Target, a HIT-family diadenosine tetraphosphate (Ap4A) hydrolase from the Parcubacteria group: MNLSNPIWEKFDLKNNLIKEYQYWNLLIRKNHVKLGSCVAILKRDAYPLSEVMPEEMAEYAILSKEVENSLRKSFDPHTIHHMALMFTDKHIHFHIIPRHNKSISFAGMDWDDDGIADPLIQKRAVVHQDVLNQVRNTIKENV

Starting design, an 85-residue helical minibinder: GEEEREAYIEKMRPVMADYILQAIEVMRKDGIKSKEAVLQEAISHFLDAMDLSPRANRYLTPEDVETMFREVFASMSPEEYGGYF

A model of the two together, with the target as the first chain:
């Protein structure tokens, strides 16, 4: 893994890591609007998604099962999205976004999923690292 | 077009001001009074959200975002950020 790649500082690998896999790092999302939002970032610097290797995606299936099981135990989401959008960051990664059909009280906050017309217009775009740490630790316990 | 891009930029200015205010609230808990640290926190979260937004990527580059955040913050009065700095 190339630690000098700026993506690791951007997503704050040091503080936000949930679990390191052979080919992926699973992190809590820094921009944390939907409770339990994660990002799985490929260690190899590759883009677009069609450049992924078969063994990398075989491991993503394992990662997906583990993180989804943890999210279900932790927060009971209605559904979980896996999105390889890469509109800004041209490096293979998946946003893993749980969606909720009920209000959840967690880490001293109420989390409501009222839909998103524009992902940039959010009530809770910036949350304190202490909140991120509590979410990460809950997910990490159940992975 | 360019008219649509300009309208989008104007729409995003108050959104960026809100990101700055949210970053200030977070930094207040840690006692951090650096304007640059506030800007970098706000920019970082906006860029994270931007990866999910085709409209934002149609009209803005990351460089545009940094420039806009600096302009927005420079235009805010001390009253708007509660005299934090």
């Amino acid at each position: 893994m190339n630690l000098s790649n700026p993506i690791w500082e951007k997503f704050d690998l040091k503080n936000n890591l949930i679990k390191e896999y052979q080919y992926w790092n699973l992190l809590i999302r820094k921009n944390h609007v939907k409770l339990g939002s994660c990002v799985a970032i490929l260690k190899r610097d590759a883009y677009p998604l069609s450049e992924v290797m078969p063994e990398e995606m075989a491991e993503y299936a394992i990662l997906s099962k583990e993180v989804e099981n943890s999210l279900r135990k932790s927060f009971d989401p209605h559904t979980i999205h896996h999105m390889a959008l890469m509109f800004t960051d041209k490096h293979i990664h998946f946003h893993i976004i749980p969606r909720h059909n009920k209000s959840i009280s967690f880490a001293g906050m109420d989390w409501d999923d009222d839909g998103i017309a524009d992902p940039l217009i959010q009530k809770r775009a910036v949350v304190h690292q202490d909140v991120l740490n509590q979410v990460r630790n809950t997910i990490k316990e159940n992975v | 077009g360019e008219e649509e891009r300009e309208a989008y930029i104007e729409k995003m200015r108050p959104v960026m001001a809100d990101y700055i205010l949210q970053a200030i609230e977070v930094m207040r808990k840690d006692g951090i009074k650096s304007k640059e640290a506030v800007l970098q926190e706000a920019i970082s979260h906006f860029l994270d959200a931007m990866d999910l937004s085709p409209r934002a990527n149609r009209y803005l580059t990351p460089e545009d975002v940094e420039t806009m955040f600096r302009e927005v913050f420079a235009s805010m009065s001390p009253e708007e950020y509660g005299g934090y700095f």

The site consists mostly of three loop segments of the target: R29 to V33, L85 to D89 and D118 to H128. Strands contribute M83, H93 and H95, and helices add K10, F11 and D130. All structures and binding changes described here come from computation, and none has been observed in an experiment.

The starting design, which is the first running best, has no reliably predicted placement on the target, so its residues cannot be assigned contacts. The first variant is V15A, which trims a hydrophobic side chain in helix 1. Computed binding stays about level, and V15 is kept. The placement remains uncertain, so little can be concluded about the valine.

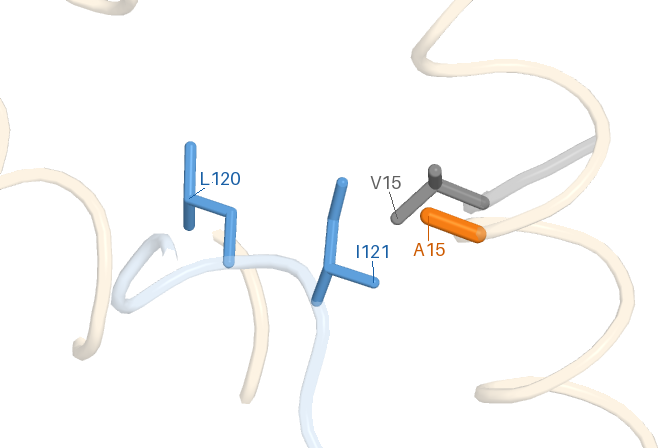
V15A near target L120 and I121, with the old side chain in gray, the new one in orange and target residues in blue. Dashes in these pictures mark polar contacts in a single prediction; some don't hold up in repeat predictions, and the text doesn't count them.

D30T exchanges an aspartate late in helix 1 for a neutral, β-branched residue. The variant underperforms in silico and is dropped. Threonine may suit this part of the helix less well, but with neither design securely docked, no contact explains the loss.

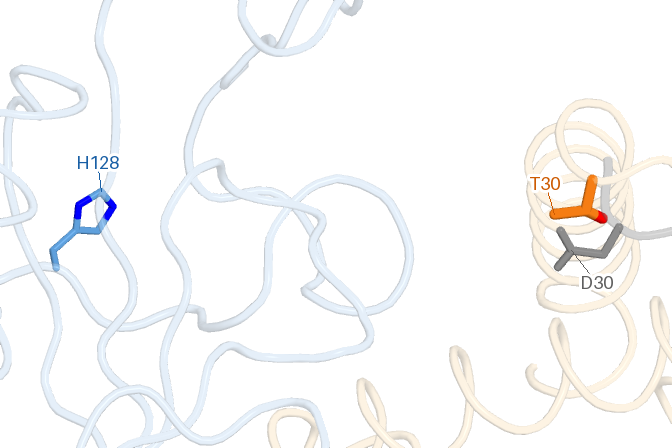
D30T beside target H128.

In helix 3, N57H puts an imidazole ring in place of a small amide. The modelled interaction is essentially unchanged, and N57 stays. The binder still finds no definite position on the target.

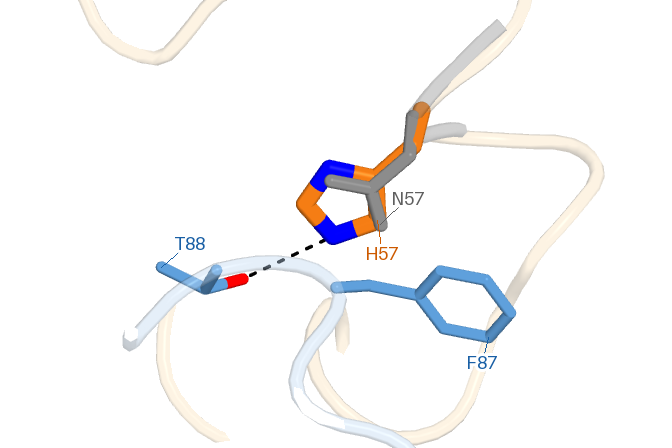
N57H with target F87 and T88.

D51R turns a short acidic side chain in helix 2 into a long basic one. This variant is inferior by the score and is set aside. It too lacks a dependable placement, so the effects of charge and size cannot be separated.

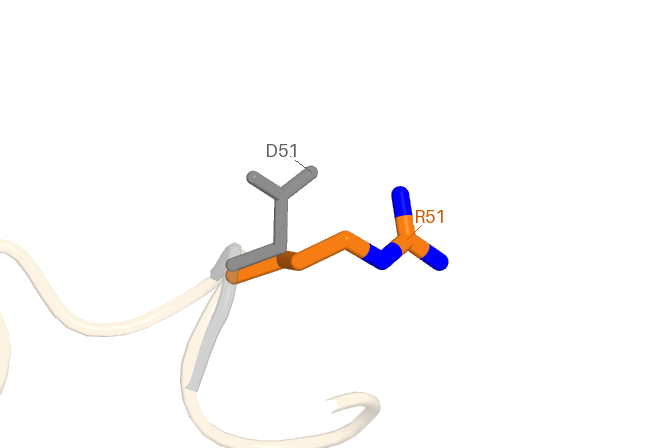
D51R, with the old binder laid onto the new pose and no target residue close enough to draw.

N57I tries a branched hydrocarbon at the helix 3 asparagine. Computed binding hardly moves, and the starting design remains the running best. Neither histidine nor isoleucine here is enough to settle the binder on the target.

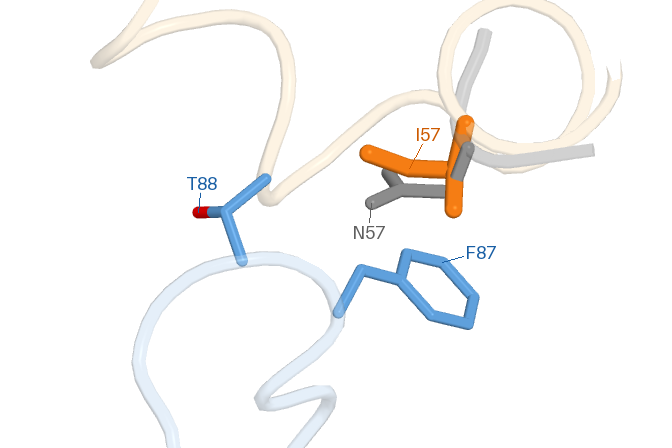
N57I with target F87 and T88.

E41D shortens an acidic side chain in helix 2 by one methylene. The modelled interaction gets weaker, and the replacement is discarded. The docking is still unresolved. Since the charge is preserved, glutamate's longer reach or its greater preference for helices may be what matters.

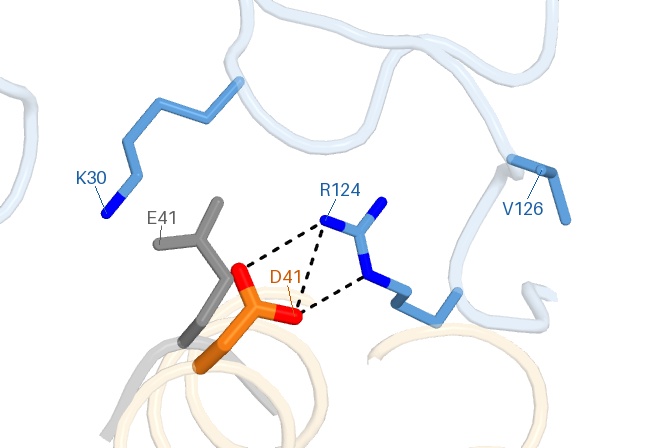
E41D among target K30, R124 and V126.

D18N converts an aspartate in helix 1 to its amide, removing the charge while keeping the shape. Computed binding goes up, and this variant becomes the running best. The binder now has a credible placement, in which N18 just grazes target Q122. So light a contact hardly explains the gain, which may instead come from losing a negative charge at the rim of the interface.

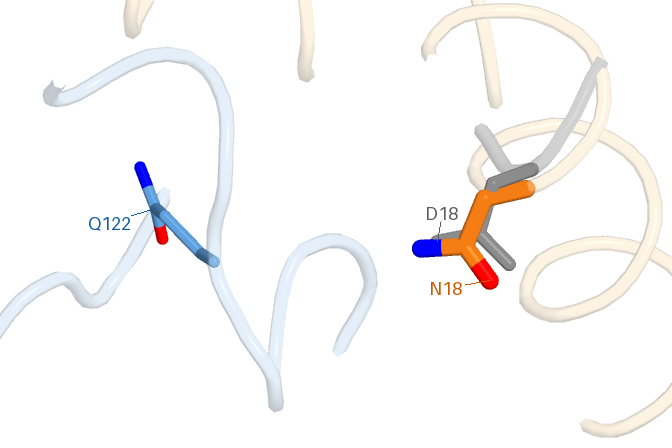
D18N next to target Q122.

H45W enlarges a helix 2 histidine that rests against target K30, N31 and V126 and has a backbone hydrogen bond with N31. The variant underperforms the running best in silico, so H45 stays. With tryptophan the placement becomes uncertain again. The histidine sits between two target loops, where an indole is probably too bulky.

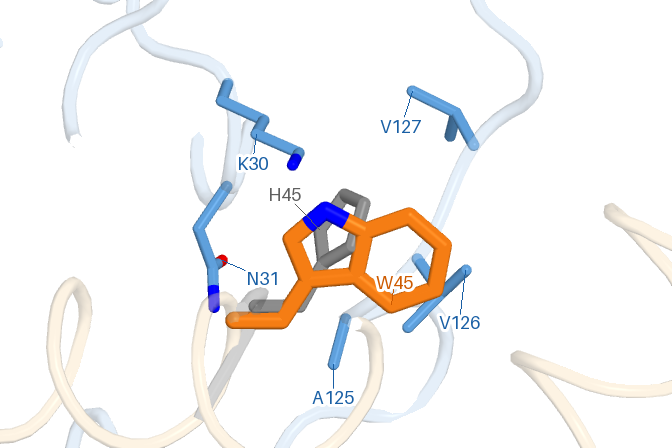
H45W with target K30, N31, A125, V126 and V127.

L52V shortens a helix 2 leucine that lies against target L85, H95 and P119. Computed binding goes down, and the replacement is rejected. No trustworthy docking remains. Valine branches close to the backbone and likely cannot reach as far into this largely hydrophobic patch.

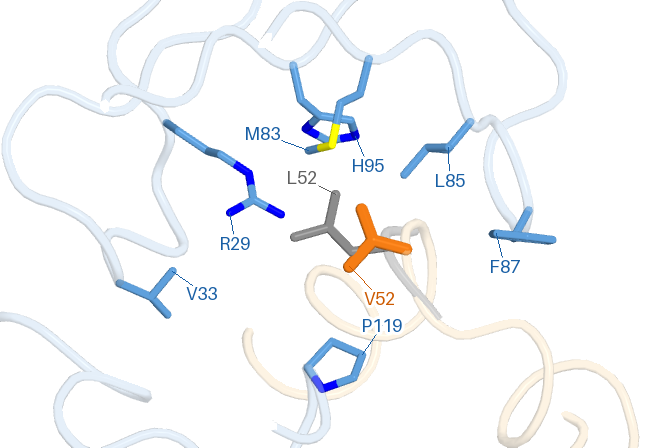
L52V with nearby target residues including L85, H95 and P119.

A56V adds bulk to a helix 3 alanine that only brushes target L120. The variant is about equal by the score and is not carried forward. V56 does pack against L120, while binder L52 moves from target L85 toward R29 and V33. The extra hydrophobic contact brings no evident net benefit.

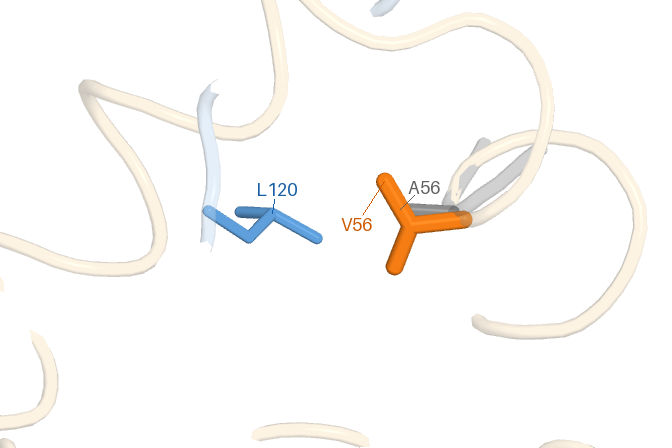
A56V beside target L120.

K11M replaces a helix 1 lysine, in marginal contact with target D118, with an uncharged chain of similar length. The modelled interaction gets stronger, and M11 joins N18 in the running best. M11 itself has no consistent contact with the target. Elsewhere, binder D51 gains a hydrogen bond to target T88, giving up its packing there and its bond to the D89 backbone. Binder L52 again leaves target L85 for R29 and V33. The benefit appears indirect, and because the same L52 shift accompanies A56V, that shift alone is unlikely to account for it.

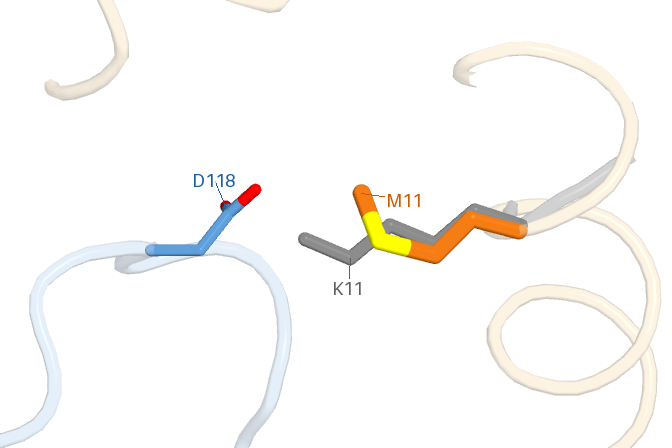
K11M near target D118, with the old binder laid onto the new pose.

Q22L substitutes a hydrocarbon for a helix 1 glutamine that hydrogen-bonds to the backbone of target K123, A125 and V126 and packs against the latter two. Computed binding goes down sharply, and Q22 is retained. The variant has no reliable placement. An exposed loop backbone needs polar partners, and glutamine's amide can both donate and accept hydrogen bonds, whereas leucine would probably cover those groups without satisfying them.

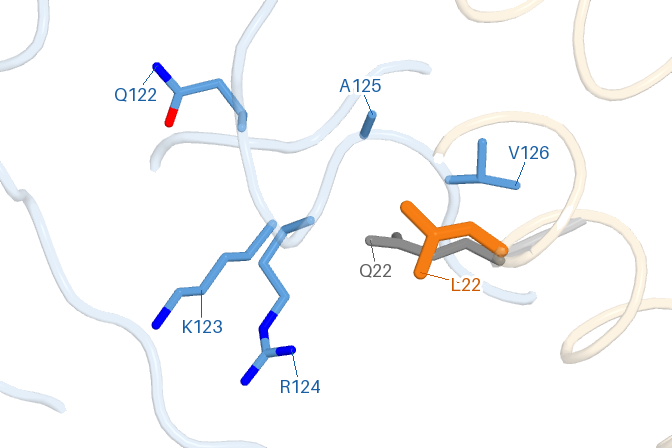
Q22L along the target loop from Q122 to V126.

D51L exchanges a carboxylate for a nonpolar group of similar size. In the running best, D51 hydrogen-bonds to the backbone of target F87 and T88 and to the side chains of T88, H93 and H95. It also packs on H95 and lies near the like-charged D89. The variant is inferior by the score and is dropped. L51 keeps the packing on H95 but none of the hydrogen bonds. Binder M12 and L52 pick up target I121 and M83, respectively, while binder Q22, S44 and P54 lose contacts with target A125, K30 and F87. The polar network seems worth more than the added packing and any relief from repulsion by D89.

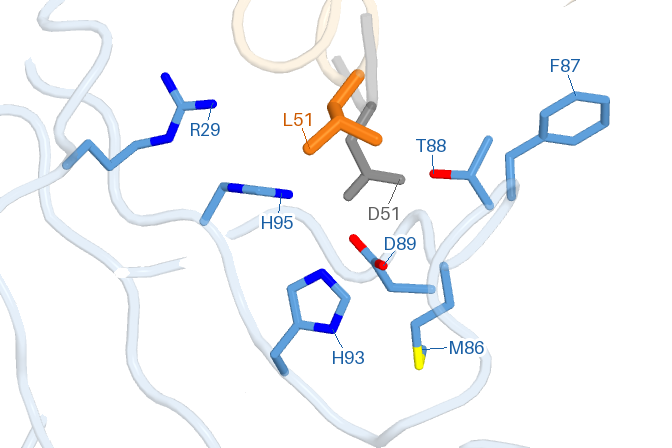
D51L with surrounding target residues including F87, T88, D89, H93 and H95.

E41R reverses the charge of the helix 2 glutamate, which makes only glancing contact with target V126. The variant underperforms in silico by a wide margin and is not kept. Its position on the target is no longer well defined. Repulsion from nearby target K30 and R124 is a plausible cause, though the glutamate's own contact is too slight to explain so large a loss.

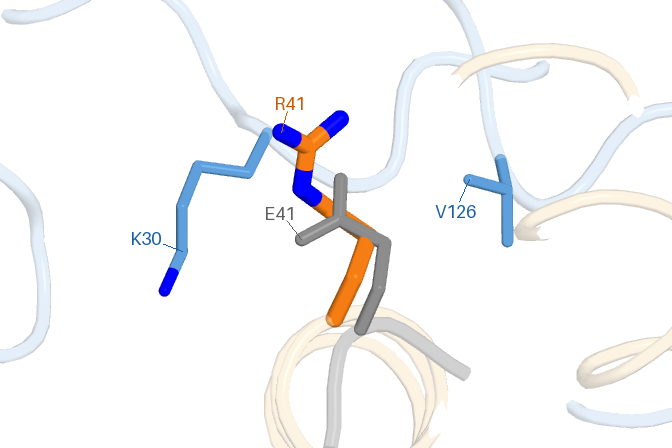
E41R near target K30 and V126.

D51S offers a small hydroxyl in place of the aspartate bonded to target F87, T88, H93 and H95. The modelled interaction gets much weaker, so D51 stays. This time the binder cannot be placed with confidence. Serine is probably too short to span those partners, and it fills less space than leucine. Together with the arginine and leucine results, this suggests that both the size and the carboxylate of aspartate count.

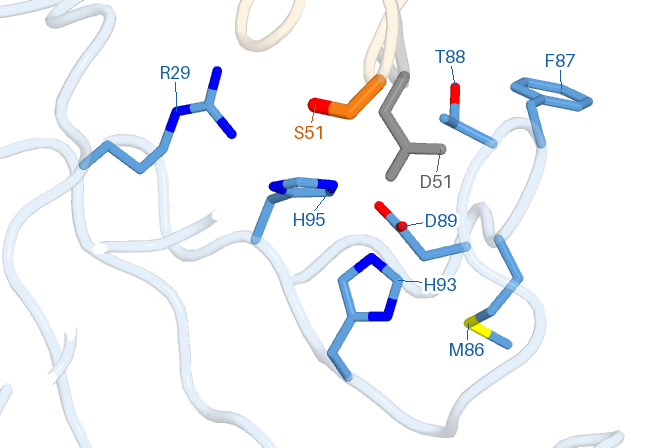
D51S with surrounding target residues including F87, T88, H93 and H95.

R58M removes a positive charge from helix 3, at a position with no persistent target contact. The variant outperforms the running best in silico and takes its place, carrying N18, M11 and M58. The methionine does not engage the target either. Binder H45 even loses its backbone hydrogen bond with target N31, and binder D51 its packing on target H95. The contacts do not explain the gain, which might arise within the binder's own fold.

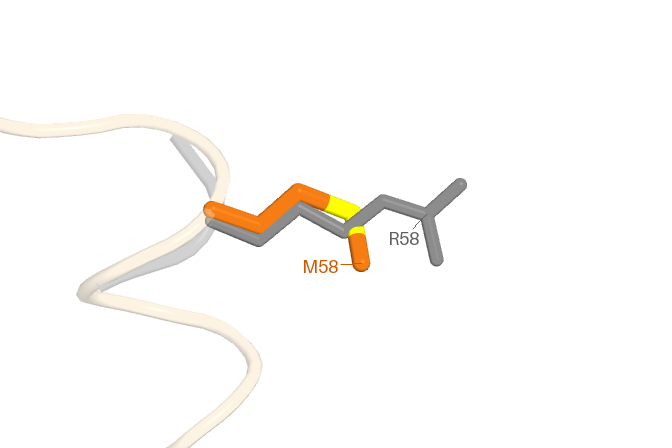
R58M, with no target residue close enough to draw.

L47Y places an aromatic ring where a helix 2 leucine only skims target T88. Computed binding goes up, and Y47 is added to the running best. The tyrosine packs against T88, and binder D51, one helical turn away, regains its packing on target T88 and H95. The larger ring likely closes a gap and helps seat the aspartate among its partners.

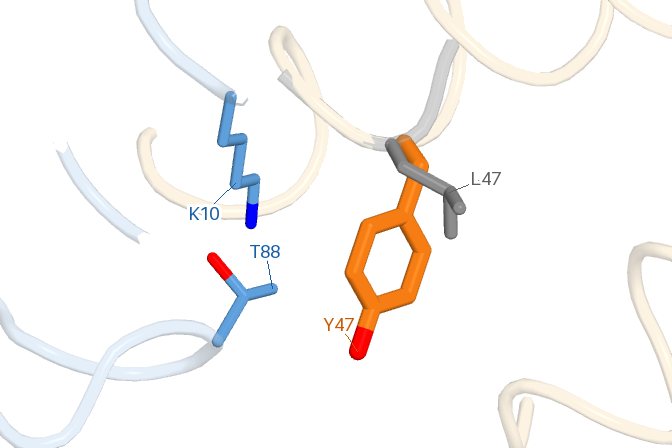
L47Y with target K10 and T88.

E41L makes position 41 nonpolar, where the glutamate now lightly touches target K30 and V126. The variant is far inferior by the score, and E41 stays. Once more the docking becomes unreliable. Leucine brings no positive charge, so repulsion cannot be the whole story at this position. With the aspartate and arginine results, this points to a need for a full-length acid near the target's basic residues, although no salt bridge appears to confirm it.

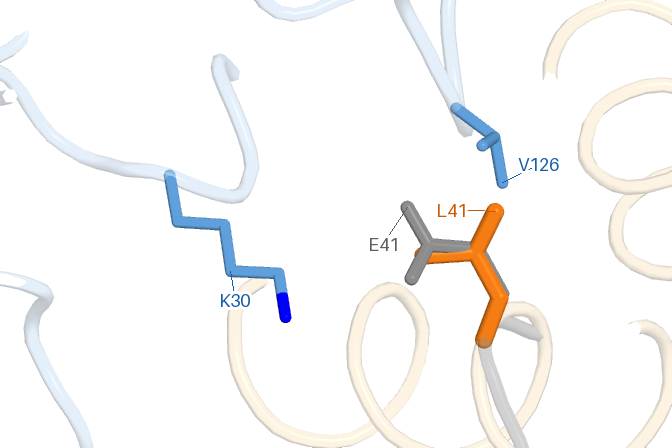
E41L near target K30 and V126, with the variant laid onto the earlier design's pose.

The best design overall combines K11M, D18N, L47Y and R58M. Its predicted binding is far stronger than that of the starting design, and its interface is modelled with confidence.

Final sequence: GEEEREAYIEMMRPVMANYILQAIEVMRKDGIKSKEAVLQEAISHFYDAMDLSPRANMYLTPEDVETMFREVFASMSPEEYGGYF

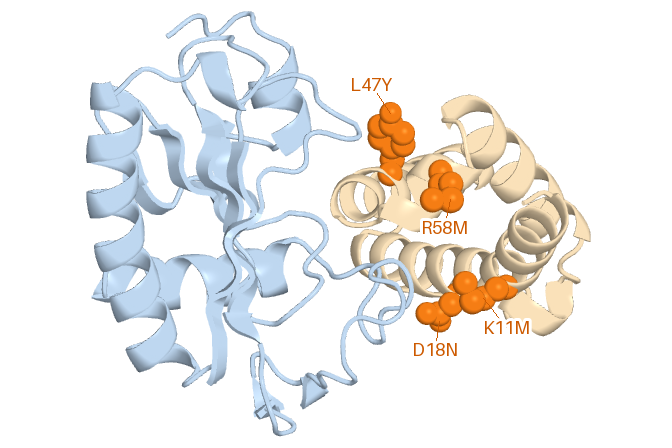
The final complex, with the target in pale blue, the binder in pale orange and the side chains that differ from the start as orange spheres.

For this target, the predictions favor a binder with two precisely fitted polar anchors. One is a glutamine at binder position 22, bonded to the backbone of target K123, A125 and V126. The other is an aspartate at 51, bonded to target F87, T88, H93 and H95. Around them, the favored side chains are a leucine at 52 reaching target R29, V33, H95 and P119, a tyrosine at 47 against target T88, a histidine at 45 between target K30 and V126, and a glutamate at 41 despite its sparse contacts.

The final model also covers target L120 with binder M12, Y19, F46 and M50, and pairs binder D48 with target R29 and binder K29 with target D130, though no variant tests these binder positions. Binder D30, which hydrogen-bonds to target H128, is preferred over threonine. At binder positions 11, 18 and 58, which contact the target little or not at all, the predictions favor the neutral replacements over the original charges. They disfavor trading either polar anchor for a hydrophobic residue, putting serine or arginine at 51, enlarging H45, shortening L52, and shortening E41 or removing its negative charge.